The target was a bacterial CopG family transcriptional regulator.

Target sequence: MEKRIGVVGIIVENRLENAPKVNAILSHHASMILGRMGIPDRERDLGLIALVIEGTTDEIGALTGKLGALPGVTVKTALAPPKGEKKK

Starting nanobody, numbered sequentially along the chain: QVQLQESGGGTVQPGGSLKLSCSAAPERINDRFSVGWFRQAPGQEREFVAGIRGRGGSTYYADSVKGRFTISRDNAMNAVYLQMNSVKAEDTAVYYCAAYAALNWNFRSDEAFYWGQGTQVTVSS

Folding the sequences together gives this model.
């Protein structure tokens, strides 16, 4: 299976309830997360998380699907094109 | 699914040395994760001690331990070590290792994926 590399943006509302749930999901998938940065926006009561990820489309879908199923959590993904490695 | 385990804690006299180890199972941590060491003394908040990135092996130290402690990684042993030299009474604490994404370098406690259970270091005269 081909691994894809990309980024995932996560916006976490209702941080008191959702942050522990989001963190548990991220830890479960930690092997595919190459980079993680979080910044709170206290004025809007939001958590902002950026991930650099590498995984198969099934693995990425499992992560983003779990996150997106949480009420008040928004998830967006951008993947690098797959064809850049064919010249080697 | 990674279990971190610290070892090597114990009692040491001021000025002495101690070597702590952080290992993981079932997955390897040396290539996939950045690893940080933290410590917590009674009545205090947990504080950063030292860290090593998964990629490139860059090392980072709190000012309070620079020149005395050395963090290192051994890929063959699947372990990260904290060599504690010239220890002082204020180094007495429970020491924890934590695993982070391989590209992380800031070692924020709220961004760790996994924490170990801790190992006690006591510096007594």
């Amino acid at each position: 299976m081909e691994k894809r590399i990309g980024v995932v943006g996560i916006i976490v509302e209702n941080r008191l309830e959702n942050a522990p749930k989001v963190n548990a999901i991220l830890s479960h998938h930690a092997s595919m997360i190459l980079g993680r940065m979080g910044i709170p926006d206290r004025e809007r009561d939001l958590g902002l998380i950026a991930l650099v990820i590498e995984g198969t489309t099934d693995e990425i879908g499992a992560l983003t699907g779990k996150l997106g199923a949480l009420p008040g959590v928004t998830v967006k993904t951008a993947l690098a094109p797959p064809k850049g490695e064919k010249k080697k | 699914q990674v279990q971190l385990q610290e070892s090597g804690g114990g009692t040491v006299q001021p000025g002495g040395s101690l070597k702590l180890s952080c290992s993981a199972a079932p997955e390897r941590i040396n290539d996939r994760f950045s690893v940080g060491w933290f410590r917590q003394a009674p009545g205090q908040e947990r504080e950063f001690v030292a860290g090593i990135r998964g990629r490139g092996g860059s090392t980072y130290y709190a000012d309070s331990v620079k020149g005395r402690f050395t963090i290192s990684r051994d890929n063959a042993m699947n372990a990260v070590y904290l060599q504690m030299n010239s220890v002082k009474a204020e180094d007495t604490a429970v020491y924890y290792c934590a695993a982070y994404a391989a590209l992380n370098w800031n070692f924020r406690s709220d961004e760790a994926f996994y924490w170990g259970q801790g190992t006690q270091v006591t510096v007594s005269s």

All structures, and every verdict on whether a mutation strengthened, weakened or maintained binding, came from computation rather than measurement.

The first design made A101T in CDR3 of the starting nanobody, which served as the reference. A101 lay against target I33, L34 and G35. Predicted affinity was lower, and the complex could not be modelled reliably. Threonine branches close to the backbone and probably needed more room than this spot offered.

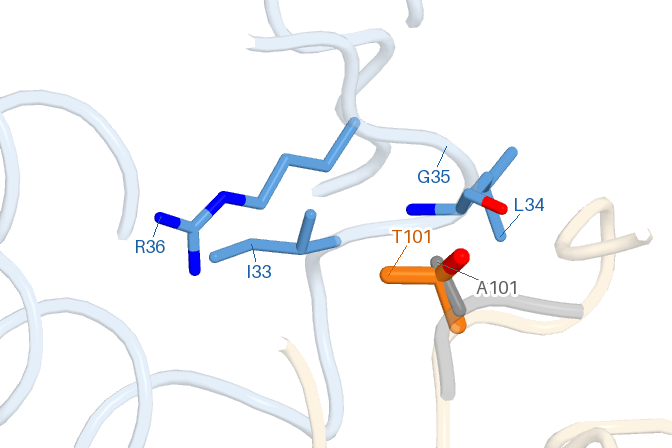
A101T beside target I33, L34, G35 and R36, with the old side chain gray, the new one orange and target residues blue. Throughout, dashed lines are the polar contacts of just the one model drawn; the description keeps to bonds found in a majority of the models.

E27I changed a CDR1 glutamate that only grazed target S31. Predicted affinity stayed about level, and the reference was kept. The isoleucine found no lasting partner on the target, suggesting that this position lay too far out for charge or hydrophobicity to matter.

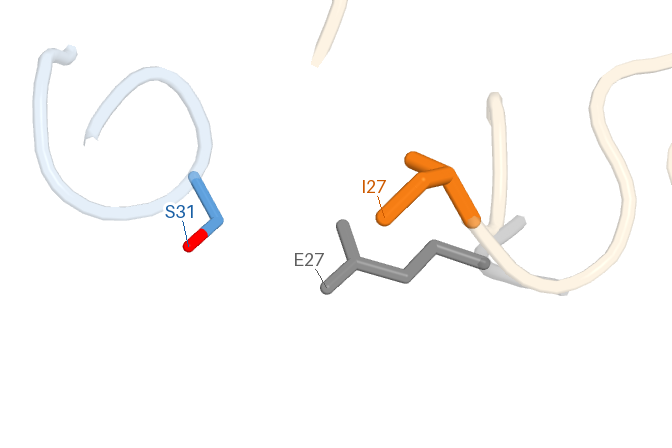
E27I near target S31.

E111D shortened an acidic CDR3 residue that rested on target M37 and hydrogen-bonded to the backbone of target G38. The mutation was expected to help, and this design became the reference. D111 kept those interactions and also met target R36, while binder R108 gained a hydrogen bond to the G38 backbone. The shorter side chain may have settled the loop more closely against the target strand.

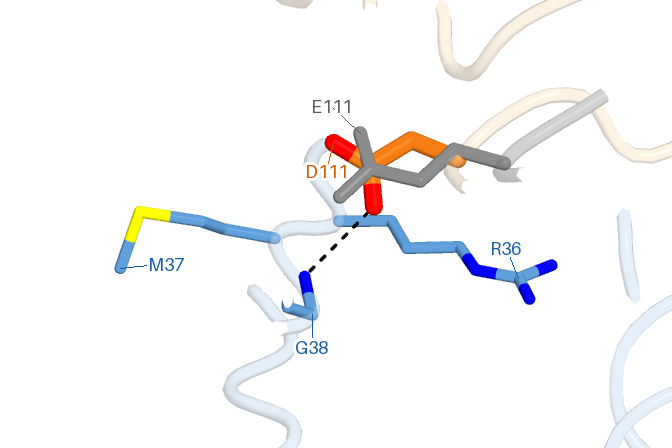
E111D with target R36, M37 and G38.

Y114K replaced a CDR3 tyrosine that covered S27 and A30 on a target helix and hydrogen-bonded to the S27 backbone. It was predicted to diminish binding greatly. The lysine held no consistent contact with the target. A flexible, charged chain was probably a poor substitute for a flat ring lying over these small helix residues.

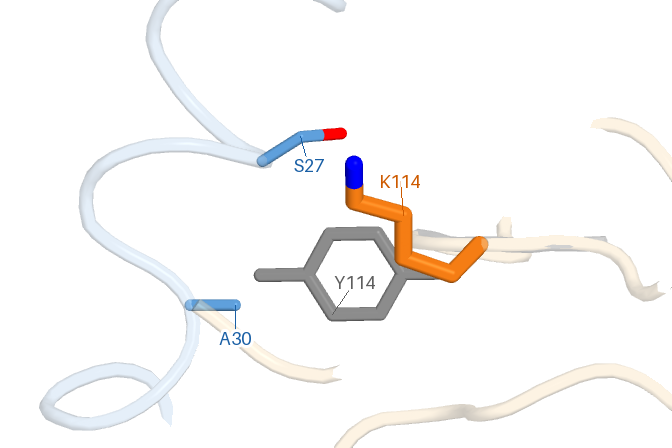
Y114K with target S27 and A30.

In CDR1, R32N removed an arginine that brushed target S31. No real change in binding was predicted, so R32 stayed. The asparagine did not engage the target, and the arginine's light touch had apparently been worth little.

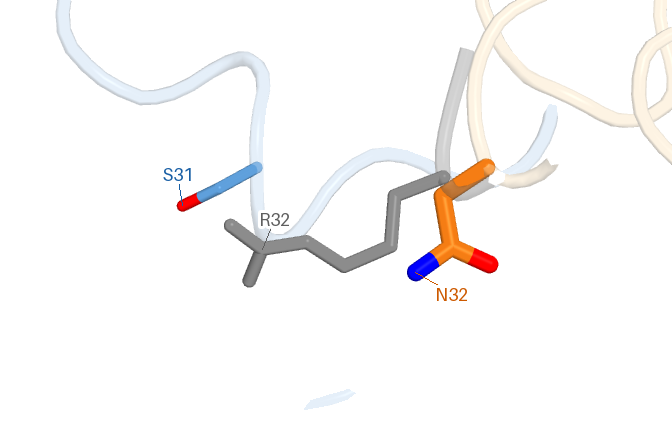
R32N near target S31.

N104D put a negative charge on a CDR3 residue whose amide hydrogen-bonded to the backbone of target R36. Predicted affinity was much the same, and the mutation was not kept. D104 only skimmed target L34 and R36. Aspartate cannot donate a hydrogen bond as asparagine does, so either that bond was dispensable or the nearby positive charge made up for it.

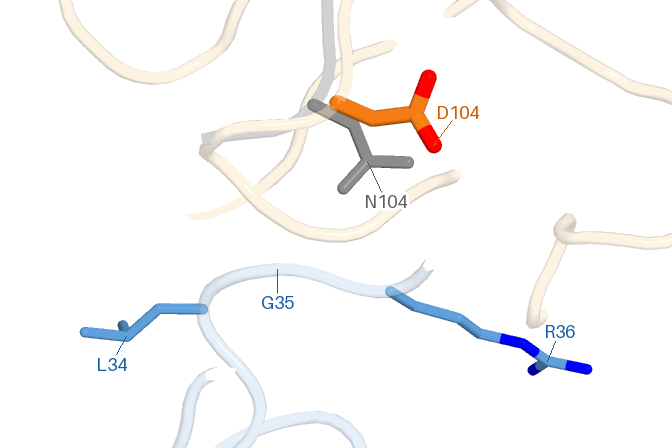
N104D with target L34, G35 and R36.

F113Y added a hydroxyl to a CDR3 ring nestled among target L26, A30, I33 and R36, at a position whose backbone hydrogen-bonded to target S27. This was expected to hurt badly. No trustworthy binding geometry emerged. The largely nonpolar pocket between helix and strand may have had neither space nor a partner for the hydroxyl.

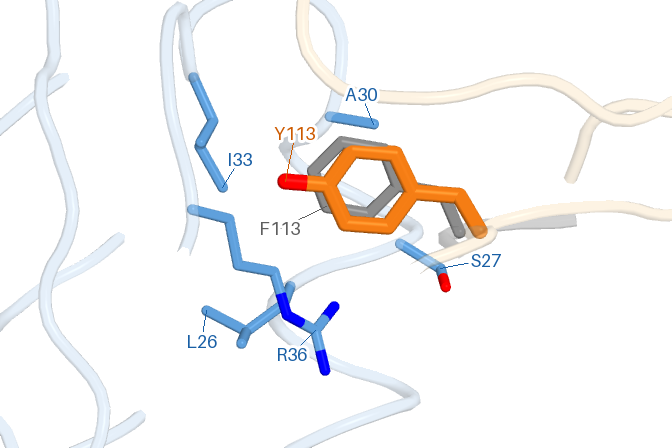
F113Y among target L26, S27, A30, I33 and R36.

D110W placed a large aromatic residue in CDR3 where an aspartate had made only glancing contact with target R36. Predicted affinity was higher, and the design, now carrying D110W+E111D, took over as the reference. W110 lay against target G38 and P40, with its side chain hydrogen-bonded to the G38 backbone and its own backbone to R36. Binder R108 lost its bond to G38. The indole probably suited this patch because it could cover exposed glycine and proline while also donating a hydrogen bond.

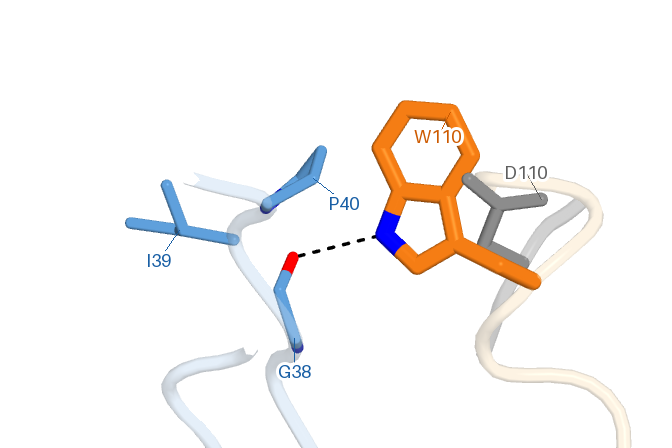
D110W with target G38, I39 and P40.

F113L tried a smaller, aliphatic side chain in place of the ring held by target L26, A30, I33 and R36. Predicted affinity was far lower, and the nanobody's placement became uncertain. Hydrophobicity alone seemed insufficient, with the pocket apparently calling for the size and flatness of phenylalanine.

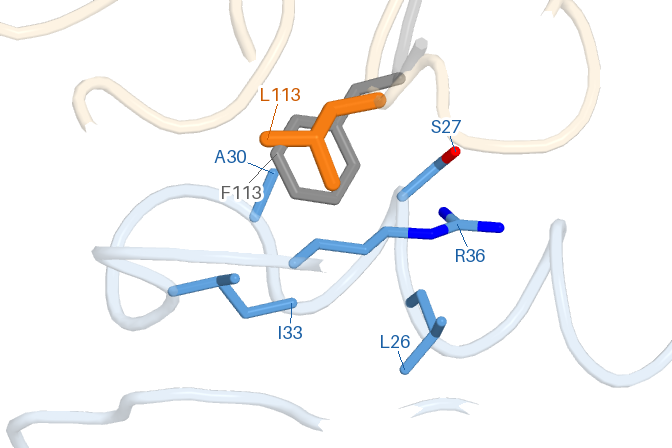
F113L among target L26, S27, A30, I33 and R36.

A102S altered a CDR3 residue that paired with target L34 through a main-chain hydrogen bond. It was expected neither to help nor to hurt, and the reference stood. Serine made the same bond, which likely explained the tolerance, since the interaction did not use the side chain.

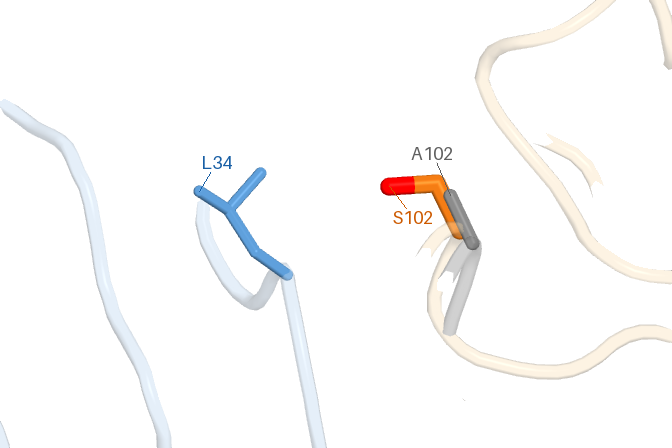
A102S beside target L34.

W110L exchanged the tryptophan that covered target G38 and P40 and hydrogen-bonded to target R36 and G38. The exchange was predicted to diminish binding. Leucine still reached P40 but lost the other interactions, although binder R108 recovered its bond to the G38 backbone. The indole's breadth and hydrogen-bond donor appeared to be worth more than that recovered bond.

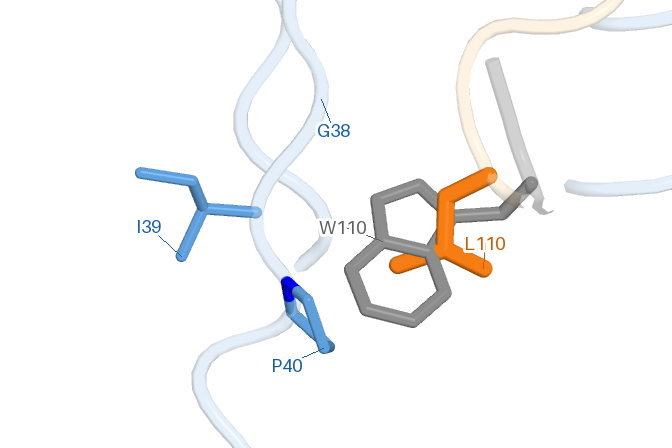
W110L with target G38, I39 and P40.

F113D put a short acid in place of the phenylalanine enclosed by target L26, A30, I33 and R36. Predicted affinity was drastically lower, with no dependable model of the complex. Any attraction to R36 was probably outweighed by losing the ring and bringing a charge into nonpolar surroundings.

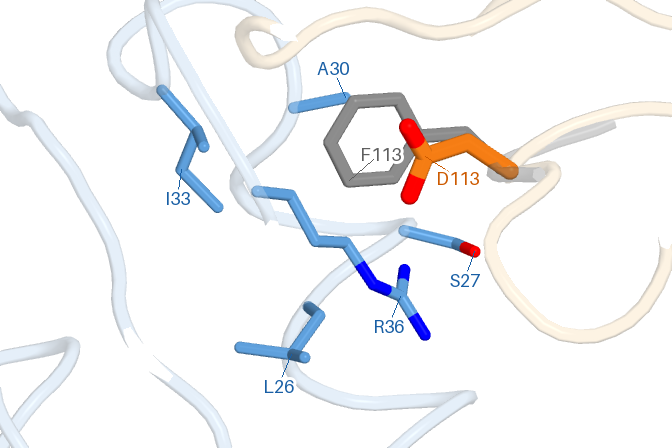
F113D laid onto the reference pose, with target L26, S27, A30, I33 and R36.

R32K swapped one basic residue for another at the CDR1 position that lightly met target S31. Binding was predicted to be essentially unchanged, and arginine was retained. Like asparagine, lysine formed no persistent contact, again suggesting that little depended on this side chain.

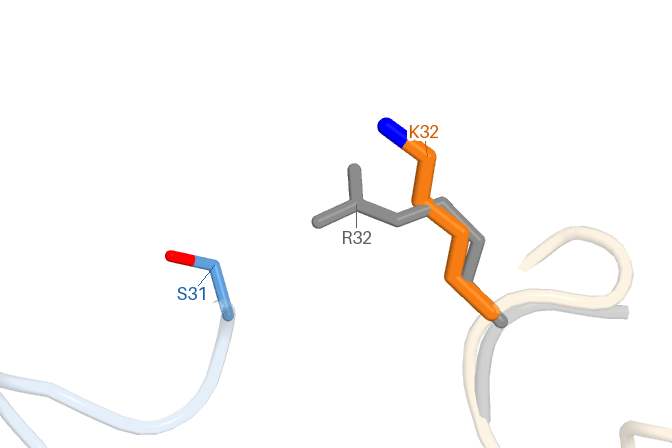
R32K near target S31.

Y114R replaced the tyrosine that sat on target A30 and hydrogen-bonded to the backbone of target S27. The mutation was expected to hurt severely. Arginine leaned on S27 and hydrogen-bonded to both its backbone and its side chain, but left A30. Taken with the lysine result, this suggested that polar bonds could not replace a ring over A30, or that positive charge was unwelcome here.

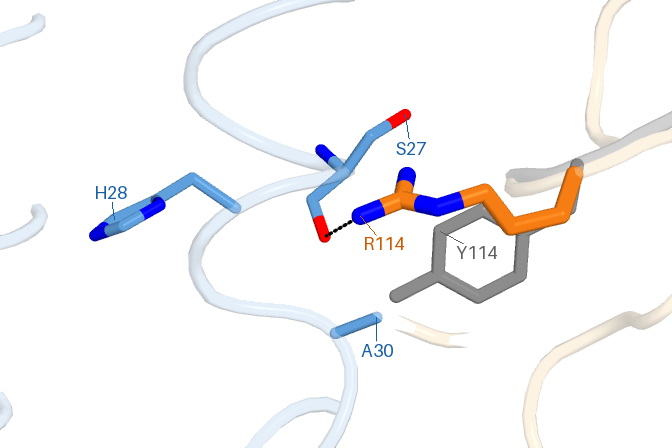
Y114R with target S27, H28 and A30.

D111E restored the longer acid where aspartate touched target R36 and M37 and hydrogen-bonded to the target G38 backbone. Predicted affinity hardly moved, and D111 was retained. Glutamate kept the M37 and G38 interactions but not the R36 contact. Aspartate's earlier advantage may have depended on the bond from binder R108 to G38, which was already gone once W110 was present.

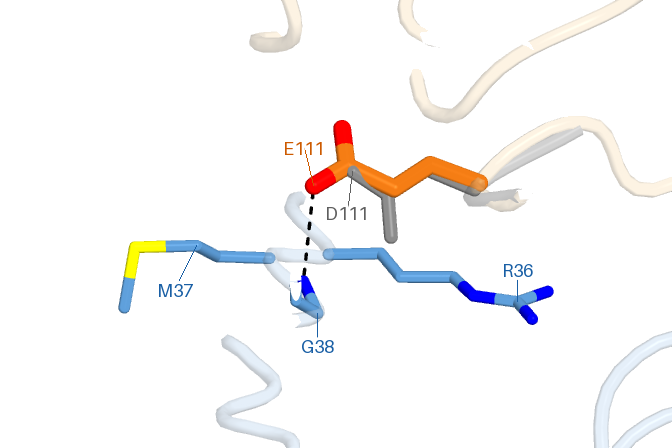
D111E with target R36, M37 and G38.

R108S trimmed a CDR3 arginine that had only marginal contact with target G38 and I39. Predicted affinity was lower. The serine did not reach the target, and binder W110 lost its hydrogen bond to the G38 backbone. R108 may therefore have contributed indirectly, by holding the tryptophan or its loop in position.

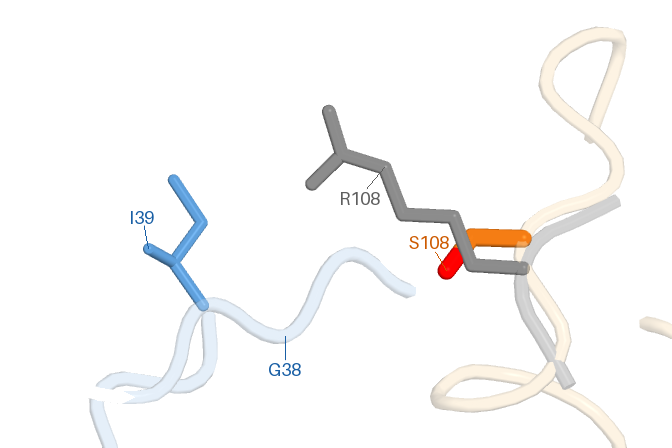
R108S with target G38 and I39.

L103Y+A112Q+Y114T changed three CDR3 residues together. L103 lay against target L34 and paired with its backbone, A112 grazed target R36, and Y114 contacted target S27 and A30. The combination was predicted to diminish binding sharply, and it gave no credible docked arrangement. Losing the ring at 114 fitted the earlier results, but the larger residues at 103 and 112 could also have crowded the interface, so no single mutation could be blamed.

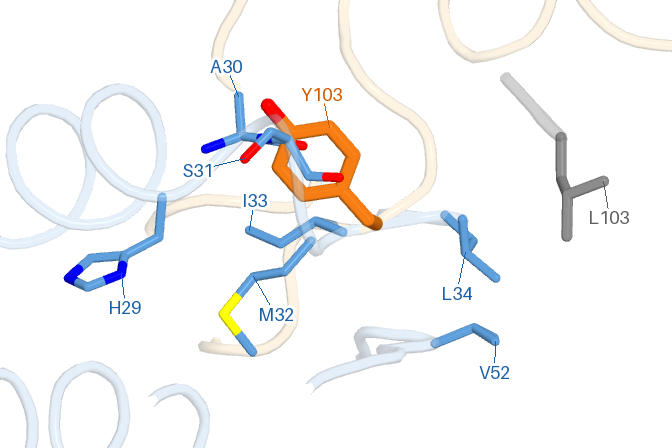
L103Y laid onto the reference pose, with target H29, A30, S31, M32, I33, L34 and V52.

D111R reversed the charge of the aspartate next to target R36, M37 and G38. Much lower affinity was predicted. R111 lay against target N23 and R36, bringing like charges close. Binder N104 and W110 lost their hydrogen bonds to the target strand, although W110 now rested on R36. Binder R55 gained contact with target L34 and a salt bridge to target E54. Repulsion from R36 probably shifted the nanobody into a poorer fit that these new contacts could not offset.

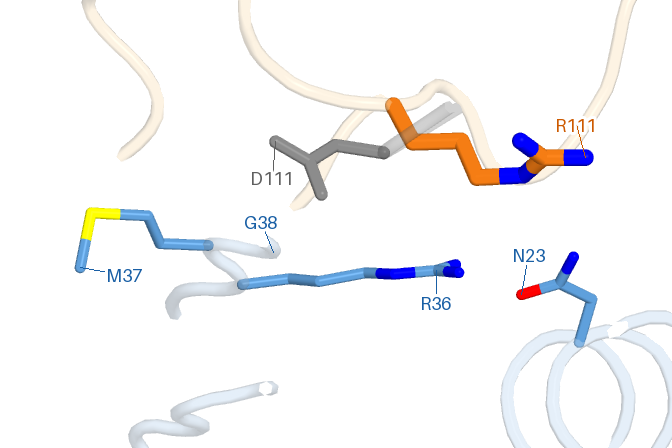
D111R with target N23, R36, M37 and G38.

R28I+A102M+Y114F combined a CDR1 mutation with two in CDR3. R28 had no regular target contact, A102 paired with the target L34 backbone, and Y114 sat on target A30 while hydrogen-bonding to the target S27 backbone. Together they were predicted to boost binding, and the design became the reference. I28 stayed clear of the target, M102 kept the backbone pairing, and F114 covered S27 and A30 without the hydrogen bond. The tyrosine hydroxyl thus seemed dispensable, but the contacts did not clearly explain the gain, and no mutation could be credited alone.

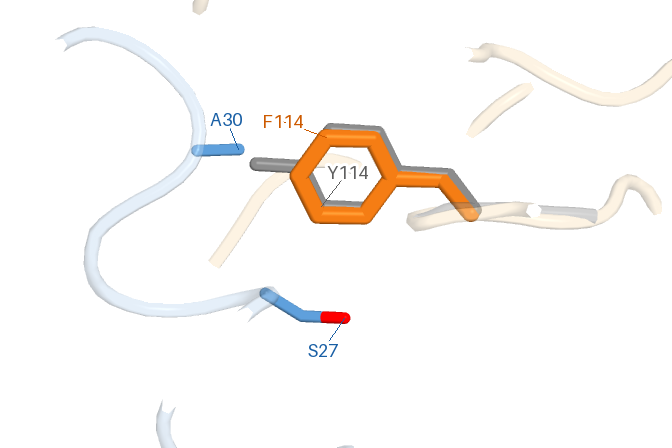
Y114F with target S27 and A30.

That design was the best overall. It carried R28I+A102M+D110W+E111D+Y114F and had far higher predicted affinity than the starting nanobody. In its confidently modelled interface, D111 formed a salt bridge with target R36, while in CDR1, R32 hydrogen-bonded to the target S31 backbone and F33 touched target A30.

Final sequence: QVQLQESGGGTVQPGGSLKLSCSAAPEIINDRFSVGWFRQAPGQEREFVAGIRGRGGSTYYADSVKGRFTISRDNAMNAVYLQMNSVKAEDTAVYYCAAYAMLNWNFRSWDAFFWGQGTQVTVSS

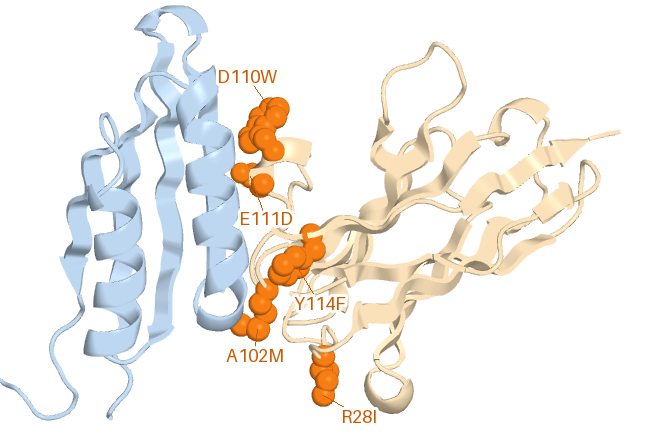
The whole final complex, with the target pale blue, the nanobody pale orange and side chains that differ from the start as orange spheres.

The predictions favored a binder whose CDR3 gripped both the target helix around L26 to A30 and the strand from L34 to P40. On the helix side, they called for phenylalanine at binder 113, where tyrosine, leucine and aspartate were all very costly, and an aromatic ring at 114 over target S27 and A30. Along the strand, they favored a small alanine at binder 101, backbone pairing of 102 and 103 with target L34, and tryptophan at 110 over target G38 and P40, apparently supported by binder R108. Position 111 suited an acid near target R36, with aspartate at least as good as glutamate. Binder positions 27, 32, 102 and 104 tolerated the substitutions tried. The changes to avoid were positive charge at 111 or 114, branching at 101, shrinking 108 or 110, and replacing F113.